Side-chain changes in a minibinder against a DUF5067 domain-containing protein

The target is a DUF5067 domain-containing protein from Lentilactobacillus.

Target sequence: MKKVINLGVTVASLFLLAGCGSSNSSSKNSSKSSDSNTHVVKTQKKKDRYFENNYLKLEDFTLKITKTSVIPAGQKGNDYSKKPIFAIWYTVKNTSGKRIDATVASSVLEASQATKSTDHELDNAIAPDDELMKTQSDVIKKGKTAKGAMAWELSSTKTPIKVRATPVGVDSTVGTQTYKIQ

Starting binder sequence: MPTLEEQIKALADFKTAFNKLKNTFWLGGIPVDYSEEDQKEMNEAIKALKGGKPLTESIEEILESIPKIKTPEDLKETLEKLLEEIKKLLQ

Modelled complex:
């Protein structure tokens, strides 16, 4: 057995199980109506969830990627990996009354690089910003915005990085953003 | 015997896994506390590994149990056990 525990795979599995926790309030507007018009949601409404232009909108928060960087091994922000890392800096705005912090980004963002036969999921790396590591676990008040950073180890120095967004606890792609390596 | 790099990666993976579970439980309305003190202790553990102190077999066993966590109570208990063992390592 390998000496290093791969927690990324494990968290994905447990993450799906924990996603059963649900909002209590989803049915308020549907009281009584039963509309009997079960046939159709006839029109597409504006998207309630999307990930485009470095901006992620979900039901309870928004996230904006404000900076990206590929950091070679041994340089500032990458003291621990033997591989280059892909680092992002972002903000999270709490648009709900629910408890969140800026580390919620790790619950909704995954990175991969394509191979000939697969989309290879990238391993997590230590966050690239020592100052944000001190504060990104602070609870974000409703309507307020906080900063965070996170990173992944690159598996290739040439292939673009795909970042895929999902809702918390749901393995359903909201969108992707692709970042080229210079 | 895991290398320092492998141990640092294991703690980084744990921190990521813990945050994923915590935010999932919080957004589902399920309480999980992660105090400023707990955050500071985890950050000090990462600094200690950077300073060359390897993880113990006890810490490795705790990290291996994380895939089996199903409840917020188990998550909190596992975090507390890990932080306690890290404190022993730092002494």
């Amino acid at each position: 057995m390998k000496k290093v525990i791969n927690l990324g795979v494990t968290v994905a599995s447990l993450f799906l199980l924990a996603g059963c926790g649900s909002s209590n309030s989803s049915s308020k507007n549907s009281s009584k109506s039963s509309d009997s018009n079960t046939h159709v949601v006839k029109t597409q409404k504006k998207k309630d969830r999307y990930f485009e232009n470095n901006y992620l909108k979900l039901e309870d928060f928004t996230l904006k990627i404000t900076k990206t960087s590929v950091i070679p091994a041994g340089q500032k922000g990458n003291d621990y990996s033997k591989k280059p890392i892909f680092a992002i800096w972002y903000t999270v705005k709490n648009t709900s009354g629910k408890r969140i912090d800026a580390t919620v980004a790790s619950s909704v963002l995954e990175a991969s690089q394509a191979t000939k036969s697969t989309d290879h999921e990238l391993d997590n790396a230590i966050a690239p910003d020592d100052e944000l590591m001190k504060t990104q676990s602070d609870v974000i008040k409703k309507g307020k915005t906080a900063k965070g950073a996170m990173a992944w180890e690159l598996s290739s120095t040439k292939t673009p990085i795909k970042v895929r967004a999902t809702p918390v606890g749901v393995d359903s792609t909201v969108g992707t953003q692709t970042y080229k390596i210079q | 015997m895991p290398t320092l790099e492998e141990q640092i990666k294991a703690l980084a993976d744990f921190k990521t896994a813990f945050n994923k579970l915590k935010n999932t439980f919080w957004l589902g309305g399920i309480p999980v506390d992660y105090s400023e003190e707990d955050q500071k202790e985890m950050n000090e553990a990462i600094k200690a590994l950077k300073g060359g102190k390897p993880l113990t077999e006890s810490i490795e066993e705790i990290l291996e149990s994380i895939p089996k966590i199903k409840t917020p109570e188990d998550l909190k208990e596992t975090l507390e056990k890990l932080l306690e063992e890290i404190k022993k390592l730092l002494q």

All structures and binding outcomes described here come from computation, and none has been measured.

Round 1 makes the changes K20->R/T24->G in the binder's first helix, where K20 rests against target S106, and T24 against target F15 and V168. When modeled, the pair appears to impair binding severely, and the starting design remains the baseline. The variant cannot be placed reliably on the target. Glycine may cost both packing and helix stability, but its effect cannot be separated from that of arginine.

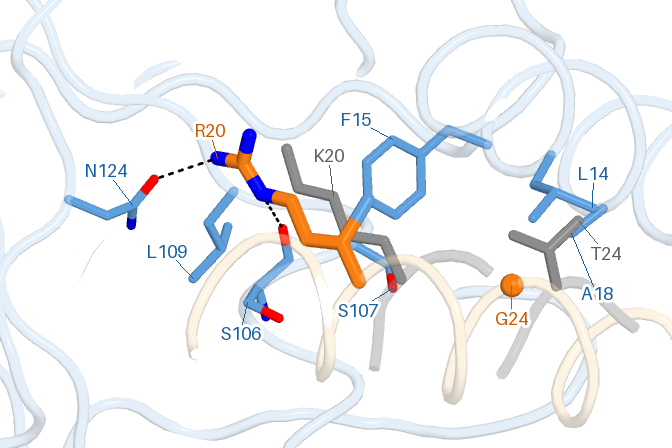
K20->R/T24->G near target F15, S106 and S107, with old side chains in gray, new ones in orange and target residues in blue. Each close-up shows one of several predicted models, with close polar atoms joined by dashes; some don't hold up in repeat predictions, and the text doesn't count them.

Round 2 tries F14->I at a first-helix position with no stable target contact. The binder is predicted to lose affinity relative to the baseline, and the change is dropped. No dependable binding mode emerges. Contacts do not explain the loss, though a beta-branched residue may suit the helix less well.

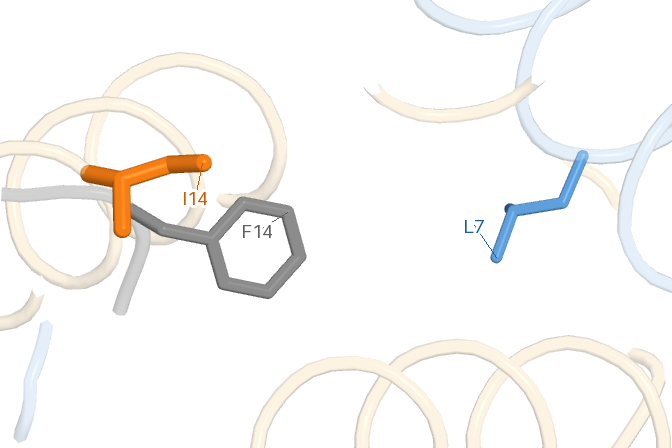
F14->I, shown with target L7.

Round 3 introduces Q39->N in the second helix, where the glutamine lies against target S137 and hydrogen-bonds to it. Computed affinity rises, and this variant becomes the baseline. The asparagine keeps both interactions and adds a hydrogen bond to the backbone of target M133, so the shorter amide seems better placed among these polar groups. The binder also shifts, bringing its P2 and Q7 against target V4.

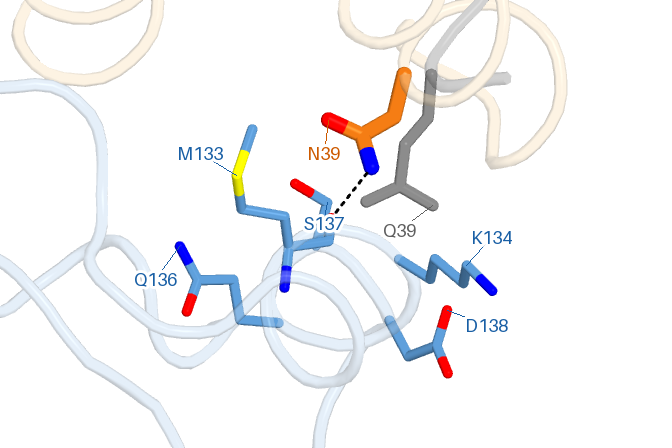
Q39->N beside target M133, K134 and S137.

Round 4 combines K20->F/L27->Q in the first helix. Binder K20 now touches target F15 and S106, while binder L27 sits among target D60, K98, I100 and V168, with a backbone hydrogen bond to K98. The modeled combination appears to weaken binding and is set aside. With the variant's placement uncertain, its contacts are unknown. A polar amide may be a poor partner for target I100 and V168, although the bulky phenylalanine could equally be responsible.

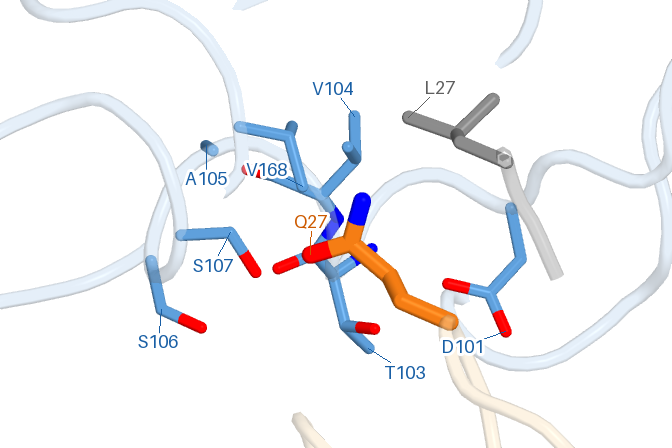
L27->Q overlaid on the earlier pose, with target D101, V104 and V168.

Round 5 tests K20->S alone, replacing the same lysine that lies against target F15 and S106. A large loss of affinity is expected, so the baseline stands. The variant finds no well-defined position. Serine is probably too short to supply the packing of lysine's long aliphatic stem, and it also gives up the charge.

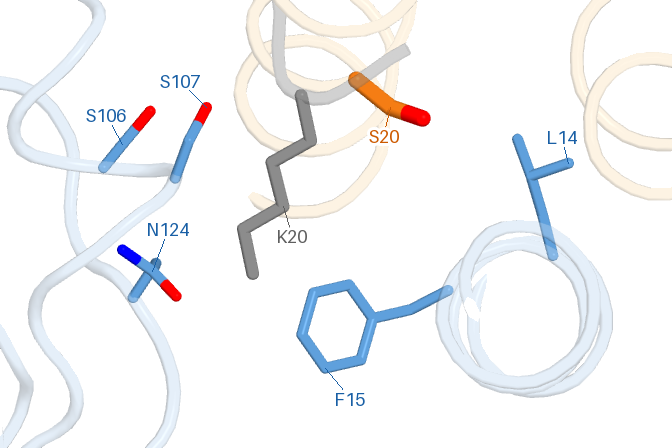
K20->S overlaid on the earlier pose, with target F15, S106 and S107.

Round 6 applies N23->M/I30->G/P54->N. In the first helix, N23 hydrogen-bonds to target T103 and S107 and touches target V104, whereas the binder's loop residues I30 and P54 have no lasting target contact. Predicted affinity falls, and none of the changes is kept. In a shifted pose, methionine lies against target V104 and S107 without the hydrogen bonds. This hydroxyl-rich patch plausibly prefers an amide, but the loop changes may contribute.

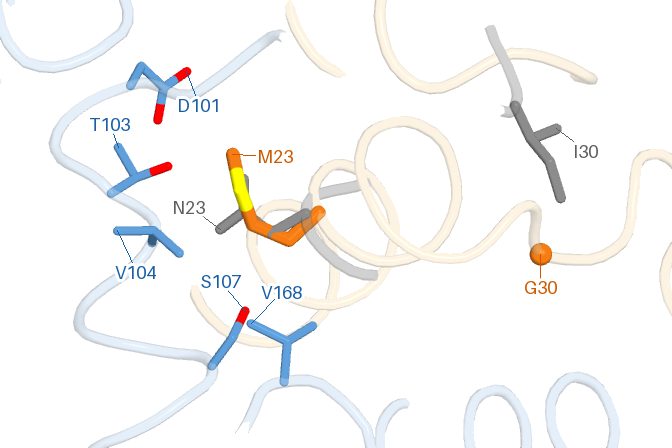
N23->M/I30->G, shown with target T103, V104 and S107.

Round 7 reverses a charge with E64->K in the third helix, where the glutamate leans on target L7. In the model this appears to enhance binding, and it is carried forward. The lysine itself makes no persistent target contact. The binder moves, so that its K9 pairs with target E153 and its D13 hydrogen-bonds to target N124. Any benefit seems indirect, and the move has costs: binder K9 nears the like charge of target K83, and binder E5 loses its salt bridge to target K82.

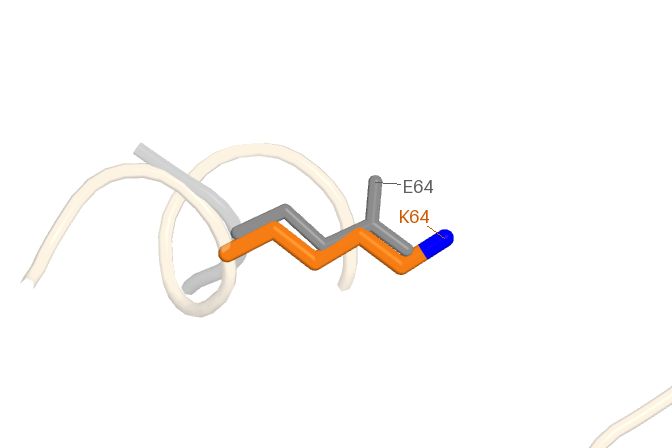
E64->K with the old binder overlaid on the new pose and no target residue near enough to draw.

Round 8 brings together K9->M/N43->V/I46->A. Binder K9, in the first helix, forms salt bridges with target D123 and E153. In the second helix, N43 hydrogen-bonds to the backbone of target M133, and I46 contacts target Y80 and I126. The binder is predicted to fall far below the baseline in affinity, and the set is discarded. No reliable complex results. Removing a charge, an amide and nonpolar bulk at once probably costs too much, though their shares are unknown.

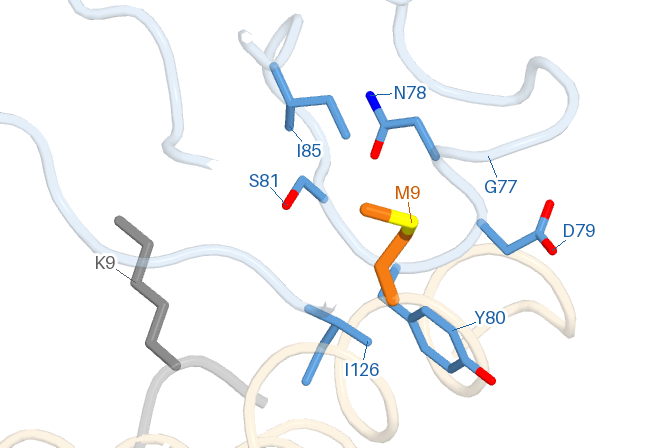
K9->M overlaid on the earlier pose, with target D79, Y80 and I126.

Round 9 makes T3->S in the binder's N-terminal loop, where the threonine has no regular partner on the target. Computed affinity drops sharply, and threonine stays. The variant has no clear docking position, and the contacts offer no explanation for so large an effect from one methyl group.

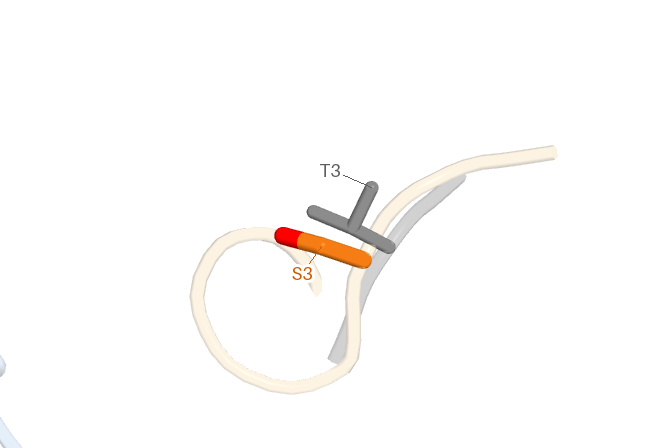
T3->S overlaid on the earlier pose, with no target residue near enough to draw.

Round 10 examines V32->A in the loop after the first helix, where the valine only grazes target R99. As modeled, the change appears to impair binding greatly and is not retained. Placement is again uncertain. So slight a contact hardly accounts for the loss, and the valine may instead support the binder's own loop.

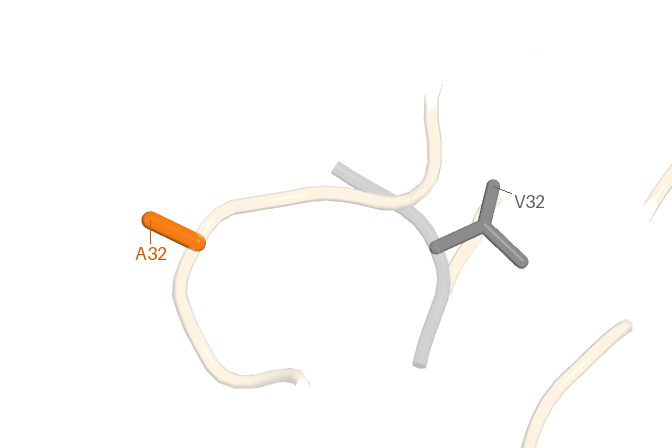
V32->A overlaid on the earlier pose, with no target residue in drawing range.

Round 11 tries I8->V/N39->S/K50->E. Binder I8, in the first helix, brushes target Y80 and I126. In the second helix, N39 hydrogen-bonds to target S137 and the backbone of M133 and K134, while K50 touches target Y80 and forms a salt bridge with target D79. Lower affinity is expected, and the baseline is unchanged. The pose shifts, and both valine and glutamate settle against target Y80 and I126, but the salt bridge is gone and serine scarcely reaches target S137. The lost polar interactions are a likely cause, though no change is isolated.

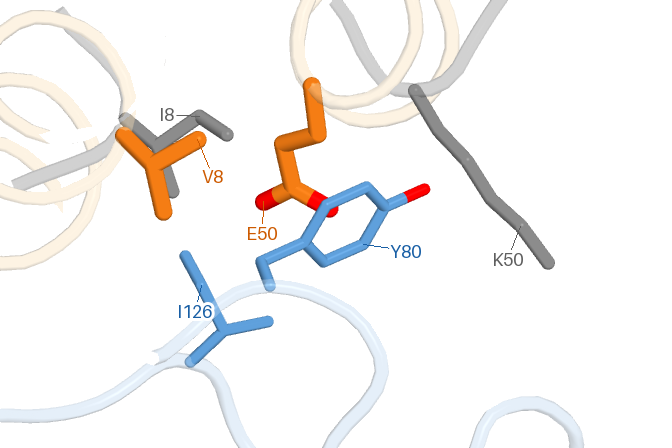
I8->V/K50->E with target Y80 and I126, the old binder overlaid on the new pose.

Round 12 alters the first helix with I8->V/K9->I/K20->G. Binder I8 lightly touches target Y80 and I126, K9 pairs with target D123 and E153, and K20 lies along target S106 and S107. Predicted affinity falls steeply, so the changes are left behind. No trustworthy pose is found. The result fits the earlier losses on replacing either lysine, and all three new residues may also make the helix less stable.

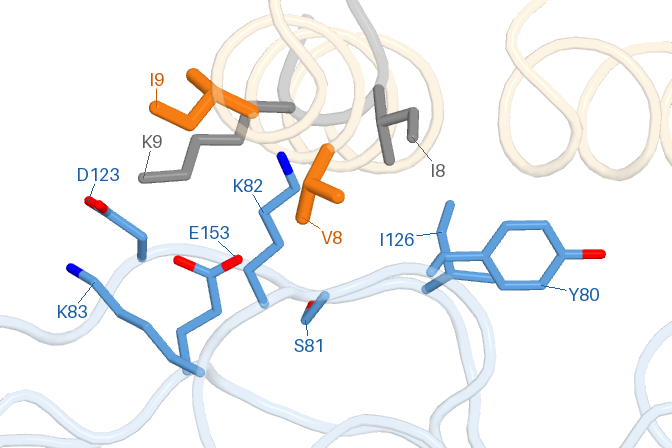
I8->V/K9->I overlaid on the earlier pose, with target Y80, D123, I126 and E153.

Round 13 pairs W26->D/T71->M. Binder W26, late in the first helix, spreads over target R99, I100, D101 and V139, while the binder's loop residue T71 has no consistent target contact. The modeled pair appears to weaken binding drastically and is rejected. The variant has no settled position. Aspartate probably fails to replace the broad indole surface and may repel target D101, although a part for methionine cannot be excluded.

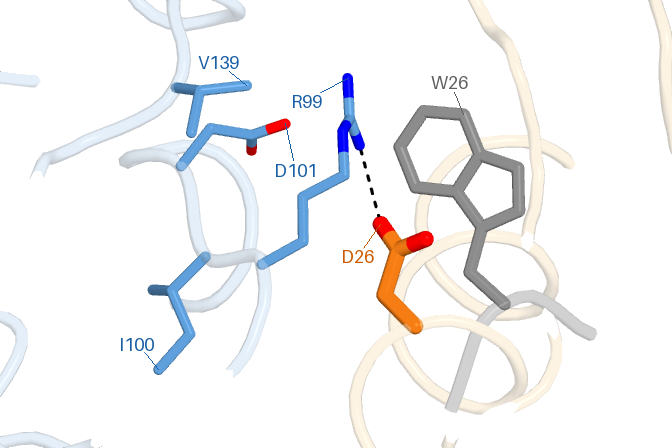
W26->D beside target R99, I100, D101 and V139.

Round 14 introduces P31->D/E41->K/K53->Q. Binder P31 and K53 lie in loops and E41 in the second helix, and none holds a contact with the target. The binder is predicted to gain greatly in affinity, and all three changes enter the baseline. Of the new residues only K41 reaches the target, just skimming its E121. The pose shifts, restoring the salt bridge from binder E5 to target K82 and the hydrogen bond from binder N23 to target S107, while binder K9 leaves target K83 and E153. A redistributed surface charge may favor this seating, but no single change can take the credit.

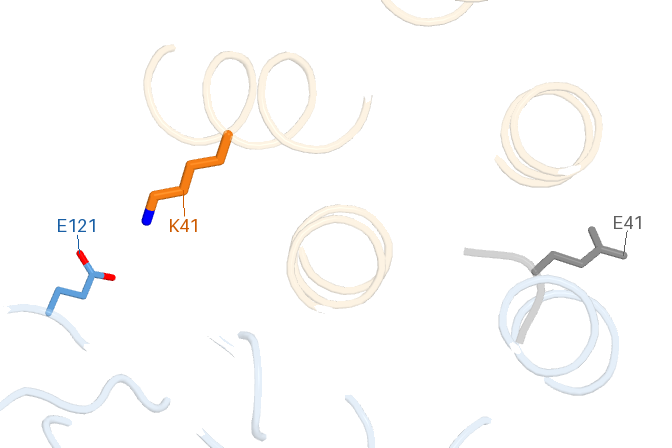
E41->K with target E121, the old binder overlaid on the new pose.

Round 15 makes L4->M/P72->E, in the first and fourth helices respectively, where neither old residue engages the target steadily. Computed affinity rises, and both changes are kept. Methionine lies against target L7, and glutamate forms a salt bridge with target R99. Binder I86 and L90 also gain contacts with target F15 and V11 respectively. Added nonpolar packing and the new charge pair could each contribute.

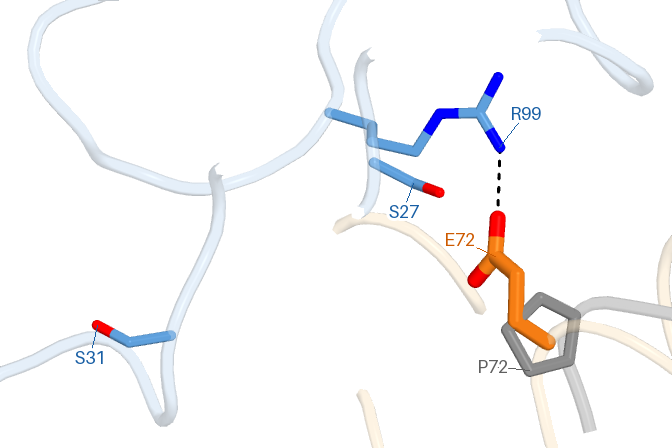
P72->E, shown with target S27, S31 and R99.

The best design overall is that of round 15, which carries L4->M/P31->D/Q39->N/E41->K/K53->Q/E64->K/P72->E. It is predicted to bind far better than the starting design, and its interface is modeled with confidence.

Final binder sequence: MPTMEEQIKALADFKTAFNKLKNTFWLGGIDVDYSEEDNKKMNEAIKALKGGQPLTESIEEILKSIPKIKTEEDLKETLEKLLEEIKKLLQ

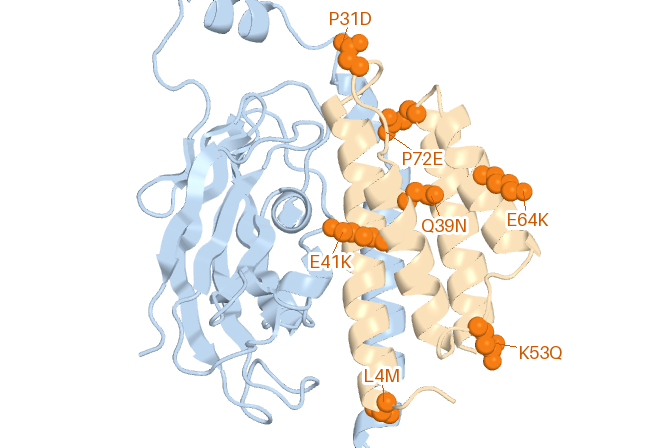
The whole final complex, with the target in pale blue, the binder in pale orange and side chains that differ from the start as orange spheres.

The predictions favor a binder whose first helix carries most of the interface. On the polar side, lysines at 9 and 22 meet target D123 and D101, aspartate at 13 bonds to target N124, and an amide at 23 bonds to target T103 and S107. Lysine is preferred at 20, beside target S107. A large aromatic at 26 and an aliphatic residue at 27 cover the region around target I100. Of these preferences, only that at 20 is supported by a single change, and the rest are inferred from contacts or combined changes.

The favored design also sets nonpolar M4, L11, L83, I86 and L90 against the target's hydrophobic helix at L7, V11, L14 and F15, and an acid at 72 against target R99. Asparagine at 39, lysine at 64 and the group D31, K41 and Q53 are favored when introduced, although none holds a steady contact in the final complex.

The predictions argue against shortening binder K20, and against combinations that remove salt bridges and hydrogen bonds or make positions 26 and 27 polar. They also advise care with binder T3, F14 and V32, where modest changes lower predicted affinity despite little or no contact with the target.